Biochemist: The target is an NADPH-dependent FMN reductase-like domain-containing protein from Hoyosellaceae, possibly just one domain of it.

Target sequence: MTDSLTVTRVGGMTGEILFIIGSTRPVRVGDQLADEIIRLVEGEGGPGIVVADLKEINLPLLDEPKMPALGQYTHDHTIKWSEMVVGASAVVVLTPEYNWGYPASVKNAIDYLYKEWADKPCLVISYGGGGGKHSYDQLRHVLGRVKTRLVDAPVNLVLKGEYGDDDRLRDPASVIAAHKADIVTAWEQLRSLIDAADD

The starting binder is a nanobody: EVQLVESGGGLVQPGGSLRLSCVGSGRNFNTYLVGWYRQAPGQEPEFLARITGFGETEYADSVKGRFTISRDLAKSTVYLQMDYLKPEDTAVYYCNALRRWKNTEAWGQGTQVTVSS

In silico complex, binder last:
């Protein structure tokens, strides 16, 4: 099931949206949340979603010799990452909050590229004990500076009280159900941004 | 607005090969689902192959193993490599760009492929 790009196909055979799981810790909940968000938004005839799990993609700390703005990439992992972002009609970033911000893995994935982000429809979904609002705000600032087109409707998944003894979520479906209205609203705005980008 | 131009058609002997190109213009062509279809006179159009912006592919059973679809994102181009061509492959070949969930669809003008026996 694992491939060299660590990409998991979800939904139909054709993918349109790149869904990034930002967490890379050995025990995490981002994969559980991603599964349930994707189930929610892939209703009848919804867009195909390709999951980009940063834990499995495992980009080294930025190792390109030239600044990303020049587009002169030399490493295969950079070229493949660039191609994933270029081919996506939209990007979703699912991020925890670590130490009052978003994870280093997410910043690193963003830092590898530059022109690929411009005008890209993008939705940030944060999570944490109180919803990960600091991570959300900071990540939106960074993505705004690289000129993504950000969904404004917030999605901040509150996880306080939801963990089991194994540090995993007991019932990730119920967490997503509790935020359904926010997720659906944000998803509809993402679709609108994709429509506008097709102009 | 996505616009598509096919090229690479022509006359080829049975057993020969051709590579068709579909060049997309317009914003975000690289994010569209792109497919190849063919139509012989008096026939319904036949799906051949499709490729996503992520490189996922699907093939019709009739061409699987002989045709290969590929995509060069830097050139905004989708290719159809056709090997071991037969007279029954004679048709006009069209590329198509689709945003599946919106039903937004664009077609090229077509390129003639003739396989003479």
């Amino acid at each position: 099931m694992t491939d060299s790009l660590t990409v998991t196909r979800v939904g139909g055979m054709t993918g349109e949206i790149l869904f990034i799981i930002g967490s890379t810790r050995p025990v995490r909940v981002g994969d559980q949340l991603a599964d349930e968000i994707i189930r929610l938004v892939e209703g009848e005839g919804g867009p195909g979603i390709v999951v980009a799990d940063l834990k499995e993609i495992n980009l080294p700390l930025l190792d390109e010799p030239k600044m990303p703005a020049l587009g002169q990439y030399t490493h295969d992992h950079t070229i493949k990452w660039s191609e994933m972002v270029v081919g996506a009609s939209a990007v979703v970033v699912l991020t925890p909050e670590y130490n009052w911000g978003y994870p280093a893995s997410v910043k690193n994935a963003i830092d590898y590229l530059y022109k690929e982000w411009a005008d890209k429809p993008c939705l940030v979904i944060s999570y944490g004990g109180g919803g990960g609002k600091h991570s959300y705000d900071q990540l939106r600032h960074v993505l705004g500076r690289v000129k993504t087109r950000l969904v404004d409707a917030p999605v901040n998944l509150v996880l306080k009280g939801e963990y089991g003894d194994d540090d995993r979520l007991r019932d990730p479906a119920s967490v997503i159900a509790a935020h359904k209205a926010d997720i659906v609203t944000a998803w509809e705005q993402l679709r609108s941004l994709i429509d506008a980008a097709d102009d | 607005e996505v616009q598509l131009v096919e090229s690479g058609g022509g006359l080829v002997q049975p057993g020969g090969s051709l590579r068709l190109s579909c060049v997309g213009s317009g914003r975000n062509f690289n994010t569209y689902l792109v497919g190849w279809y063919r139509q012989a006179p008096g026939q319904e159009p036949e799906f051949l192959a499709r490729i996503t912006g992520f490189g996922e592919t699907e093939y019709a059973d009739s061409v699987k193993g002989r045709f290969t679809i590929s995509r060069d994102l830097a050139k905004s181009t989708v290719y159809l490599q056709m090997d071991y061509l037969k007279p029954e492959d004679t048709a006009v070949y069209y590329c198509n760009a689709l945003r599946r969930w919106k039903n937004t669809e664009a077609w090229g003008q077509g390129t003639q492929v003739t396989v003479s026996s």

Where does it sit?

Structural biologist: Across the target's Met13–Glu16 loop and neighboring strands, the helix ending at Gly87, and the C-terminal helix with its acidic tail. Numbering runs sequentially along each chain, with no antibody scheme. All structures and outcomes here are computed predictions about the interface, not measurements. Each candidate is compared with the template, the best design so far.

Biochemist: In CDR1, Asn28 hydrogen-bonds to the backbone of target Ala197. I only have budget for predicted gains. Does Asn28Tyr qualify?

Structural biologist: It doesn't; predicted binding falls sharply. No reliable pose emerges, but tyrosine probably cannot reproduce the short amide's bond.

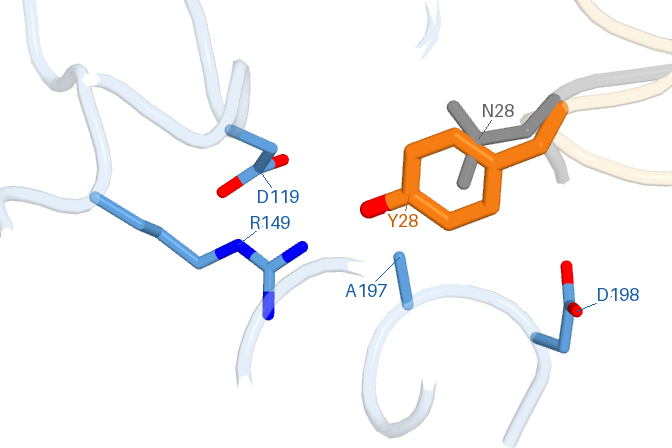
Asn28Tyr near target Ala197 and Asp198, with the old side chain gray, the new one orange and target residues blue. These views use one predicted model apiece and draw its polar contacts as dashes; only those that persist from model to model count as bonds in the text.

Biochemist: Leu33, also in CDR1, rests against target Thr14. How is predicted binding affected by Leu33Arg?

Structural biologist: Negatively. Arginine only grazes target Met13 and Glu16, apparently giving up a nonpolar contact for little return.

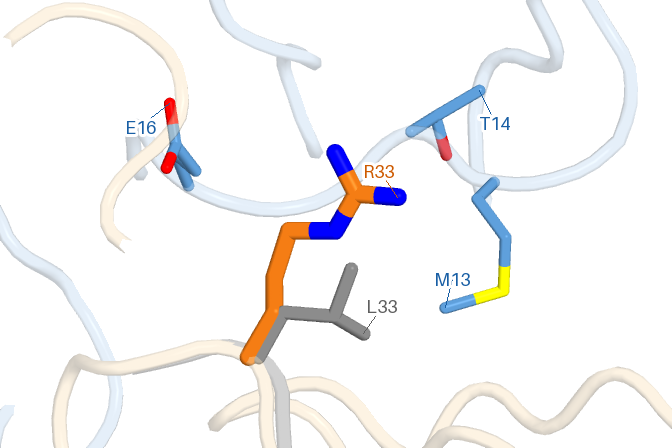
Leu33Arg with target Met13, Thr14 and Glu16.

Biochemist: Glu56 in CDR2 packs and forms a salt bridge with target Arg9, and hydrogen-bonds to the target's Gly15 backbone. Is predicted binding preserved, improved or reduced following Glu56Tyr?

Structural biologist: Greatly reduced. Tyrosine lies against target Arg9 and Val50, but packing seems a poor substitute for the lost charge pair and hydrogen bond.

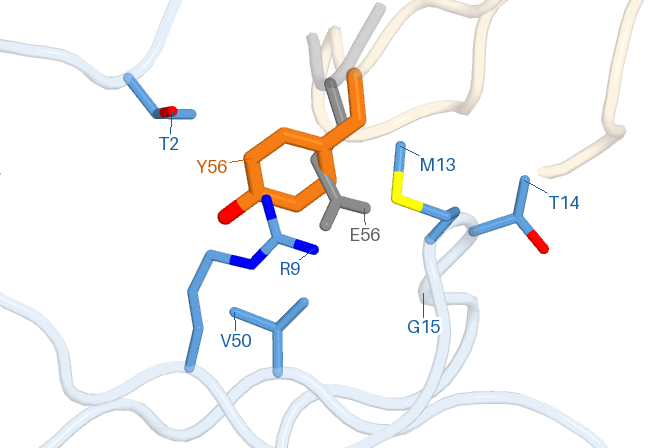
Glu56Tyr with target Arg9, Gly15 and Val50.

Biochemist: Asn30 in CDR1 leans on target Val86. Does Asn30Ser reduce predicted binding?

Structural biologist: Yes, it does. Serine hydrogen-bonds to that valine's backbone, and binder Glu58 and Trp101 add contacts, so the contacts don't readily explain the decline. Asparagine's packing may matter more.

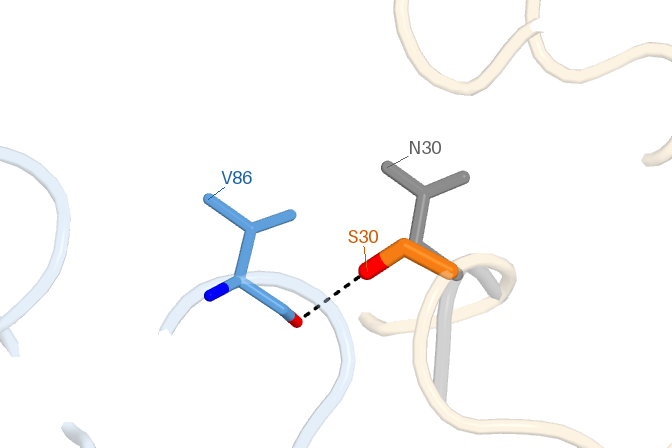
Asn30Ser beside target Val86.

Biochemist: Phe54 in CDR2 nestles among target Gly15, Glu16, Ile17, Leu18, Val50, Met84, Gly87 and Ala88. Does Phe54Ile earn a place in my budget?

Structural biologist: It doesn't; modelled binding goes down. Isoleucine loses target Gly15, Ile17 and Gly87, probably filling this largely hydrophobic pocket less well than a flat ring. Binder Arg27 also loses its salt bridge to target Asp119, and binder Tyr32 its hold on target Asp198.

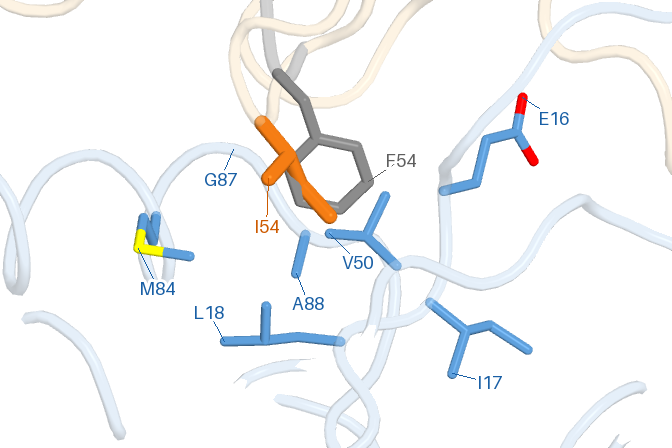
Phe54Ile among target Ile17, Leu18, Val50, Met84 and Ala88.

Biochemist: Arg100 in CDR3 hydrogen-bonds to target Thr14 and the Gly46 backbone, and through its own backbone to target Glu16. What does Arg100Thr do to predicted binding?

Structural biologist: It improves it, and this candidate becomes the template. Threonine hydrogen-bonds to target Glu16, while binder Trp101 loses contact with target Arg191. The contacts alone don't explain the gain, though a short polar side chain may cost less to immobilize than a flexible arginine.

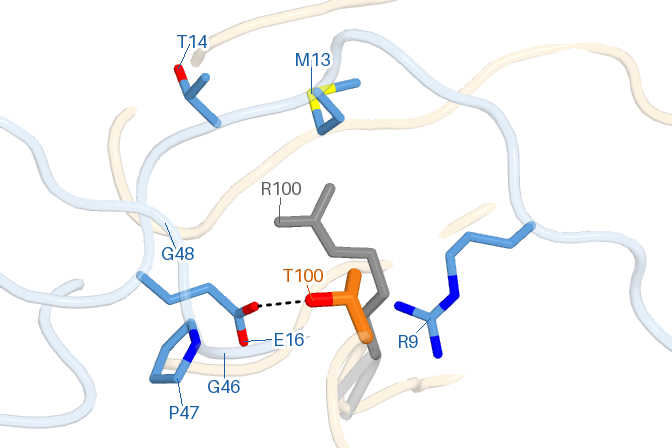
Arg100Thr with target Thr14, Glu16, Gly46 and Pro47.

Biochemist: With Thr100 in place, Asn28 still bonds to the backbone of target Ala197. Does Asn28Val preserve, improve or reduce predicted binding?

Structural biologist: It reduces it severely, leaving no trustworthy pose. Valine is close to asparagine in size, so the missing hydrogen-bonding amide is a likelier cause than bulk.

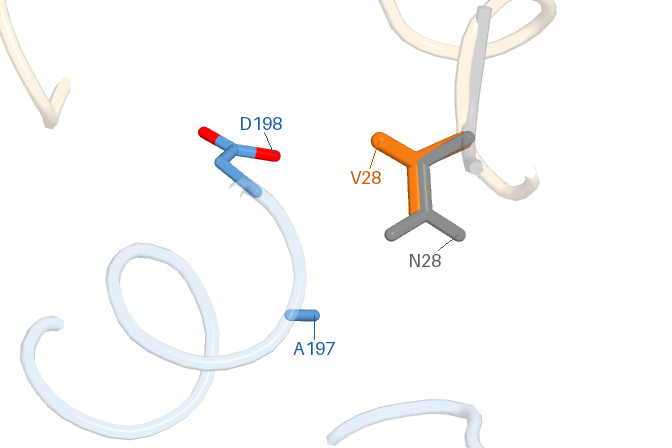
Asn28Val laid onto the earlier design's pose, beside target Ala197 and Asp198.

Biochemist: Leu33 has no consistent target contact in this template. Does Leu33Arg reduce predicted binding here?

Structural biologist: Yes, even though arginine now forms a salt bridge with target Glu16 and binder Asn28 packs against target Ala197. The contacts don't account for it; perhaps leucine helps support the binder's own loops.

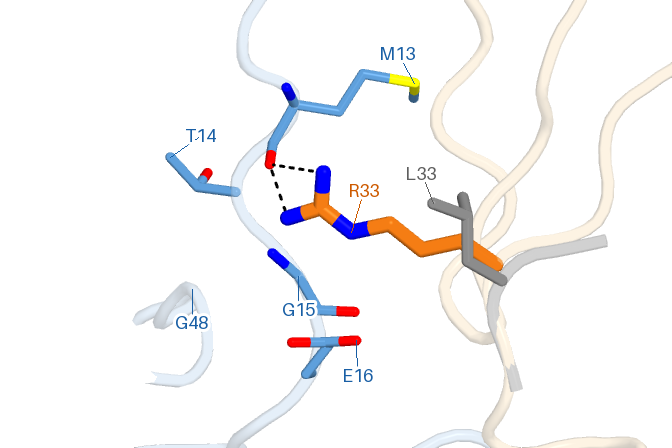
Leu33Arg near target Thr14, Gly15 and Glu16.

Biochemist: Phe54 still occupies the pocket around target Leu18, Val50 and Met84. Is Phe54Tyr worth my budget?

Structural biologist: No, predicted binding drops steeply, and the complex cannot be placed with confidence. A snug, greasy pocket may offer the added hydroxyl neither room nor a partner.

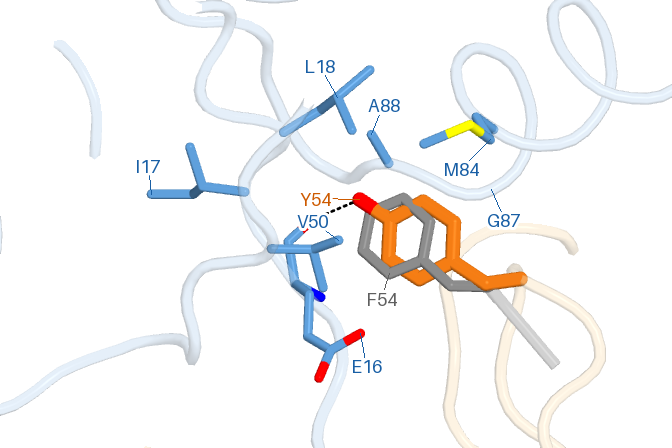
Phe54Tyr with target Leu18, Val50, Met84 and Ala88.

Biochemist: How is modelled binding affected by Asn30Ala, at the position resting on target Val86?

Structural biologist: Negatively. Alanine only brushes target Val86 and Gly87, and the binder's framework Leu73 loses Val86 too. Binder Glu1 gains a backbone hydrogen bond with target Asp198, but that seems not to offset the thinner packing.

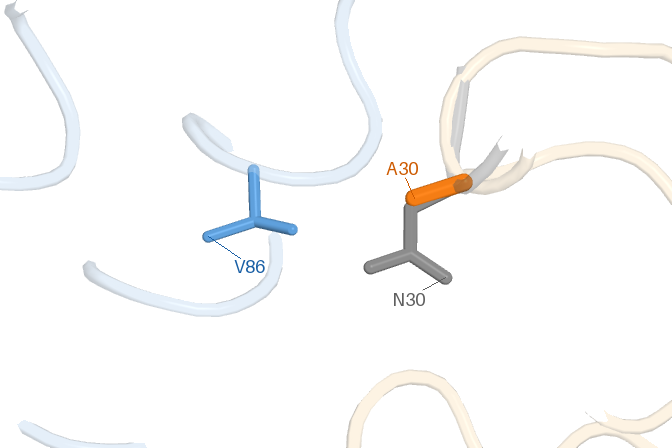
Asn30Ala beside target Val86.

Biochemist: Tyr32 in CDR1 both packs against and hydrogen-bonds to target Asp198. Is predicted binding preserved, improved or reduced following Tyr32Thr?

Structural biologist: Heavily reduced, with no dependable pose. Threonine has a hydroxyl too, but is probably too short to deliver it to the aspartate.

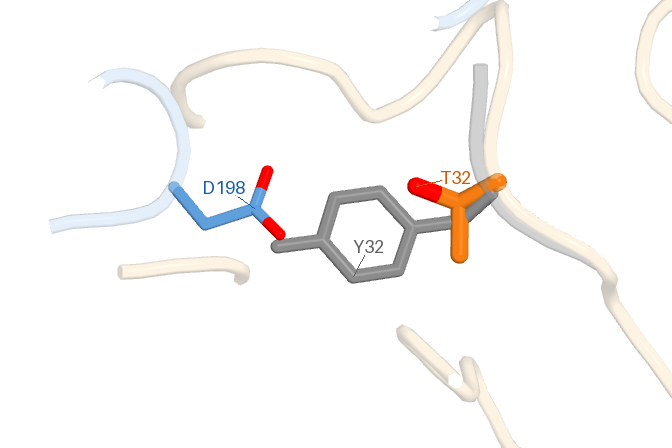
Tyr32Thr laid onto the earlier design's pose, beside target Asp198.

Biochemist: Back to Asn30 and its contact with target Val86. Does Asn30Arg weaken predicted binding?

Structural biologist: Yes, greatly, and the pose becomes uncertain. With serine and alanine also falling short, the site seems to suit asparagine's intermediate size and neutrality.

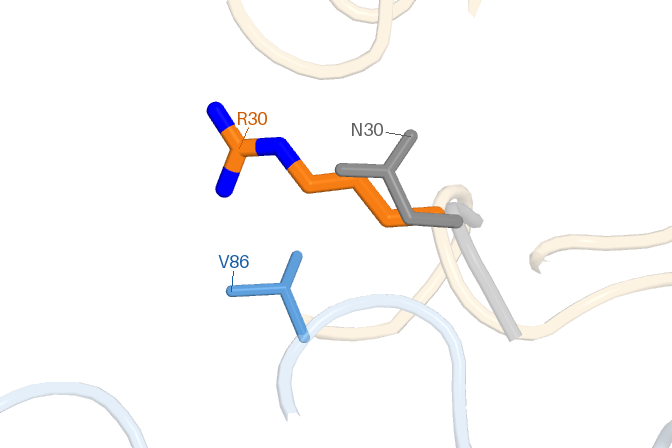
Asn30Arg beside target Val86.

Biochemist: Thr52 in CDR2 sits against target Met13 and Thr14. Does Thr52Ser qualify for the budget?

Structural biologist: It qualifies; predicted binding goes up, and Ser52 joins Thr100 in the template. Serine only skims target Thr14 and Gly15, and the pose shifts. Binder Arg27 gains a hydrogen bond to the target's Ala197 backbone, binder Asn28 gains one to target Asp198, and binder Leu33 meets target Glu16. Binder Leu73 loses target Val86, and binder Lys102 its salt bridge to target Asp195. Removing a methyl group may let the nanobody settle better overall.

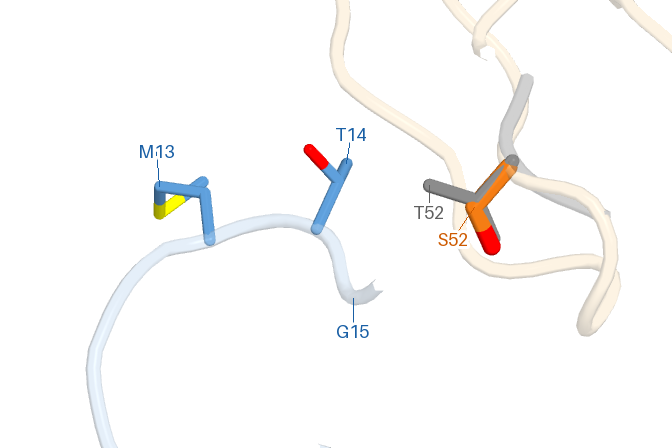
Thr52Ser with target Met13, Thr14 and Gly15.

Biochemist: Next door, Gly53 lightly touches target Glu83 and Gly87. How does Gly53Ala affect predicted binding?

Structural biologist: Very negatively. Alanine packs against target Gly87, but the pose moves. Despite some new contacts, binder Phe54 loses target Ile17, and the Asn28 bond to target Asp198 disappears. The methyl may act as a wedge, or the loop may need glycine's backbone freedom.

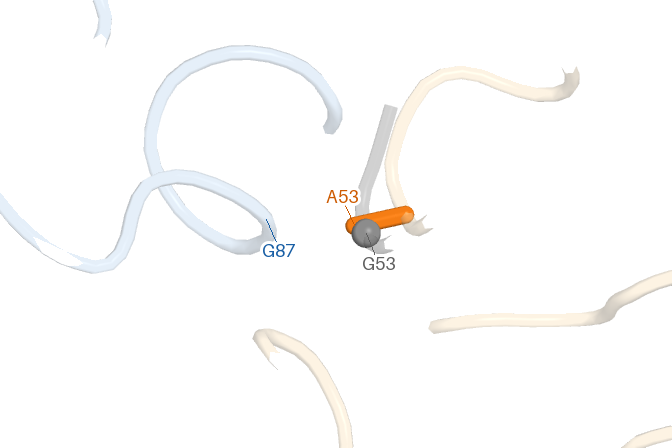
Gly53Ala beside target Gly87.

Biochemist: Glu56 now touches target Thr14, besides bonding to target Arg9 and the Gly15 backbone. Does Glu56His preserve, improve or reduce modelled binding?

Structural biologist: It reduces it substantially. Histidine contacts only target Met13, and in the shifted pose CDR1 loses the contacts that arrived with Ser52. As with tyrosine, the missing carboxylate is the likely cause.

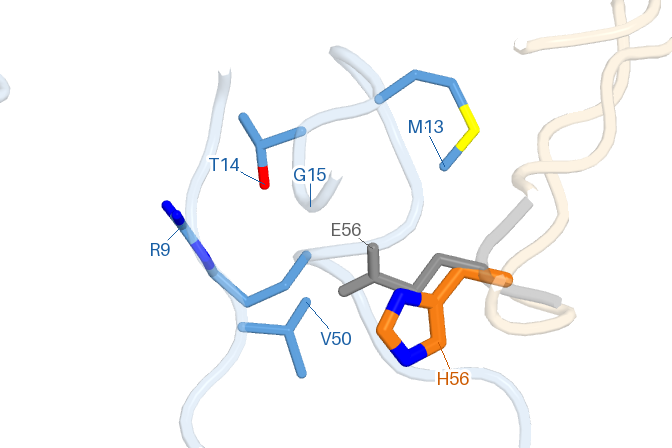
Glu56His with target Arg9, Met13 and Gly15.

Biochemist: Ser52 makes only glancing contact with target Thr14 and Gly15. Does Ser52Leu reduce predicted binding?

Structural biologist: Yes, by a wide margin. Leucine's backbone hydrogen-bonds to target Thr14, but the binder repositions: its Thr31 leaves target Ala88 and Ser89 for Gly15, and its Tyr32 loses the bond to target Asp198. Serine ahead of both threonine and leucine suggests limited room here.

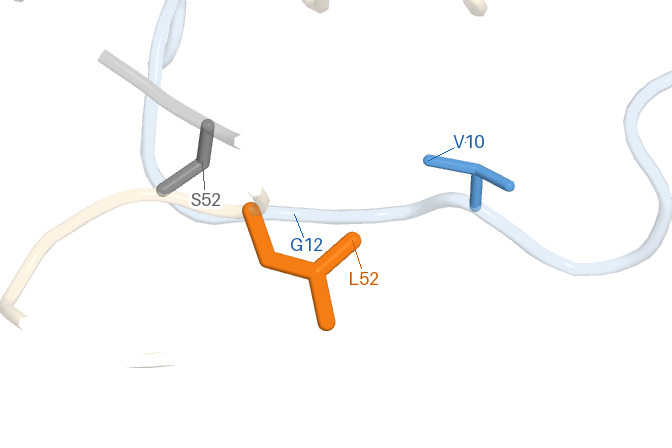
Ser52Leu, with the old binder laid onto the new pose, near target Val10 and Gly12.

Biochemist: Asn28 now bonds to both target Asp198 and the Ala197 backbone. Does Asn28Gly make the budget?

Structural biologist: It doesn't; predicted binding plunges, and no convincing pose is found. Large, medium and absent side chains all fare badly, which points to the amide itself.

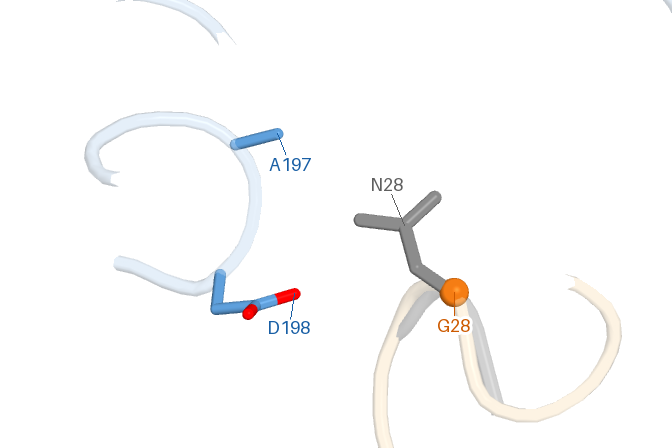
Asn28Gly laid onto the earlier design's pose, beside target Ala197 and Asp198.

Biochemist: Trp101 in CDR3 lies against target Ile17, Pro47, Trp187, Arg191 and Ile194. How is predicted binding affected by Trp101Tyr?

Structural biologist: Negatively. In a shifted pose, tyrosine keeps target Pro47, touches Glu16 and Gly46, and hydrogen-bonds to Asp195, but abandons the rest of the pocket. CDR1 contacts are lost as well. The broader indole probably bridges these nonpolar surfaces better.

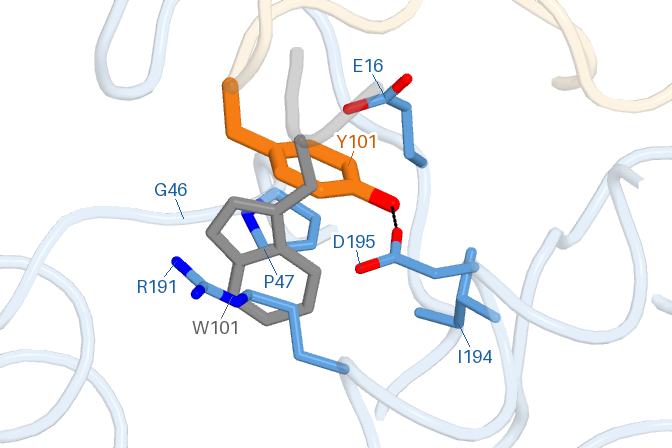
Trp101Tyr, with the old binder laid onto the new pose, near target Pro47, Arg191, Ile194 and Asp195.

Biochemist: Which design comes out best overall?

Structural biologist: The one carrying Arg100Thr and Thr52Ser. It is predicted to bind far better than the start, with a confidently modelled interface.

Final sequence: EVQLVESGGGLVQPGGSLRLSCVGSGRNFNTYLVGWYRQAPGQEPEFLARISGFGETEYADSVKGRFTISRDLAKSTVYLQMDYLKPEDTAVYYCNALRTWKNTEAWGQGTQVTVSS

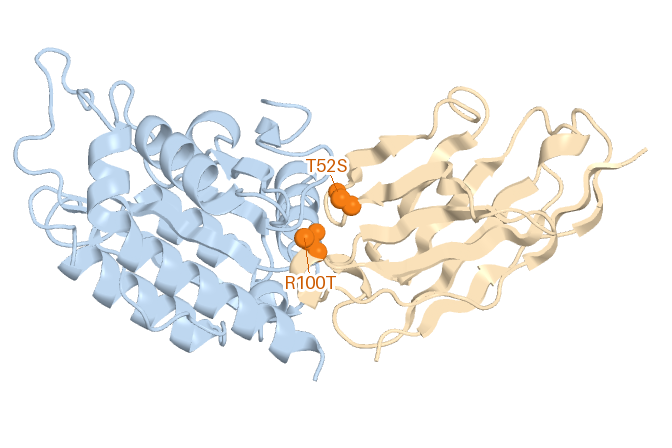
The whole final complex, with the target pale blue, the binder pale orange and the side chains that differ from the start as orange spheres.

Biochemist: So what does this target want from a binder?

Structural biologist: The predictions favor two aromatic anchors: Phe54 in the pocket around target Leu18, Val50 and Met84, and Trp101 between target Pro47 and the C-terminal helix. They favor an acid at binder position 56, facing target Arg9. Target Asp198 is a polar hub, taking hydrogen bonds from binder Asn28 and Tyr32 and salt bridges from binder Arg99 and Lys102, though those two basic residues are untested.

Elsewhere on the binder, they favor serine at 52, glycine at 53, threonine at 100, asparagine at 30 and leucine over arginine at 33. They argue against bulk at 52 or 53, tyrosine in place of either anchor, and giving up the polar groups at 28 and 56 or tyrosine's reach at 32. A new local contact counts for little in these models if the rest of the interface slips.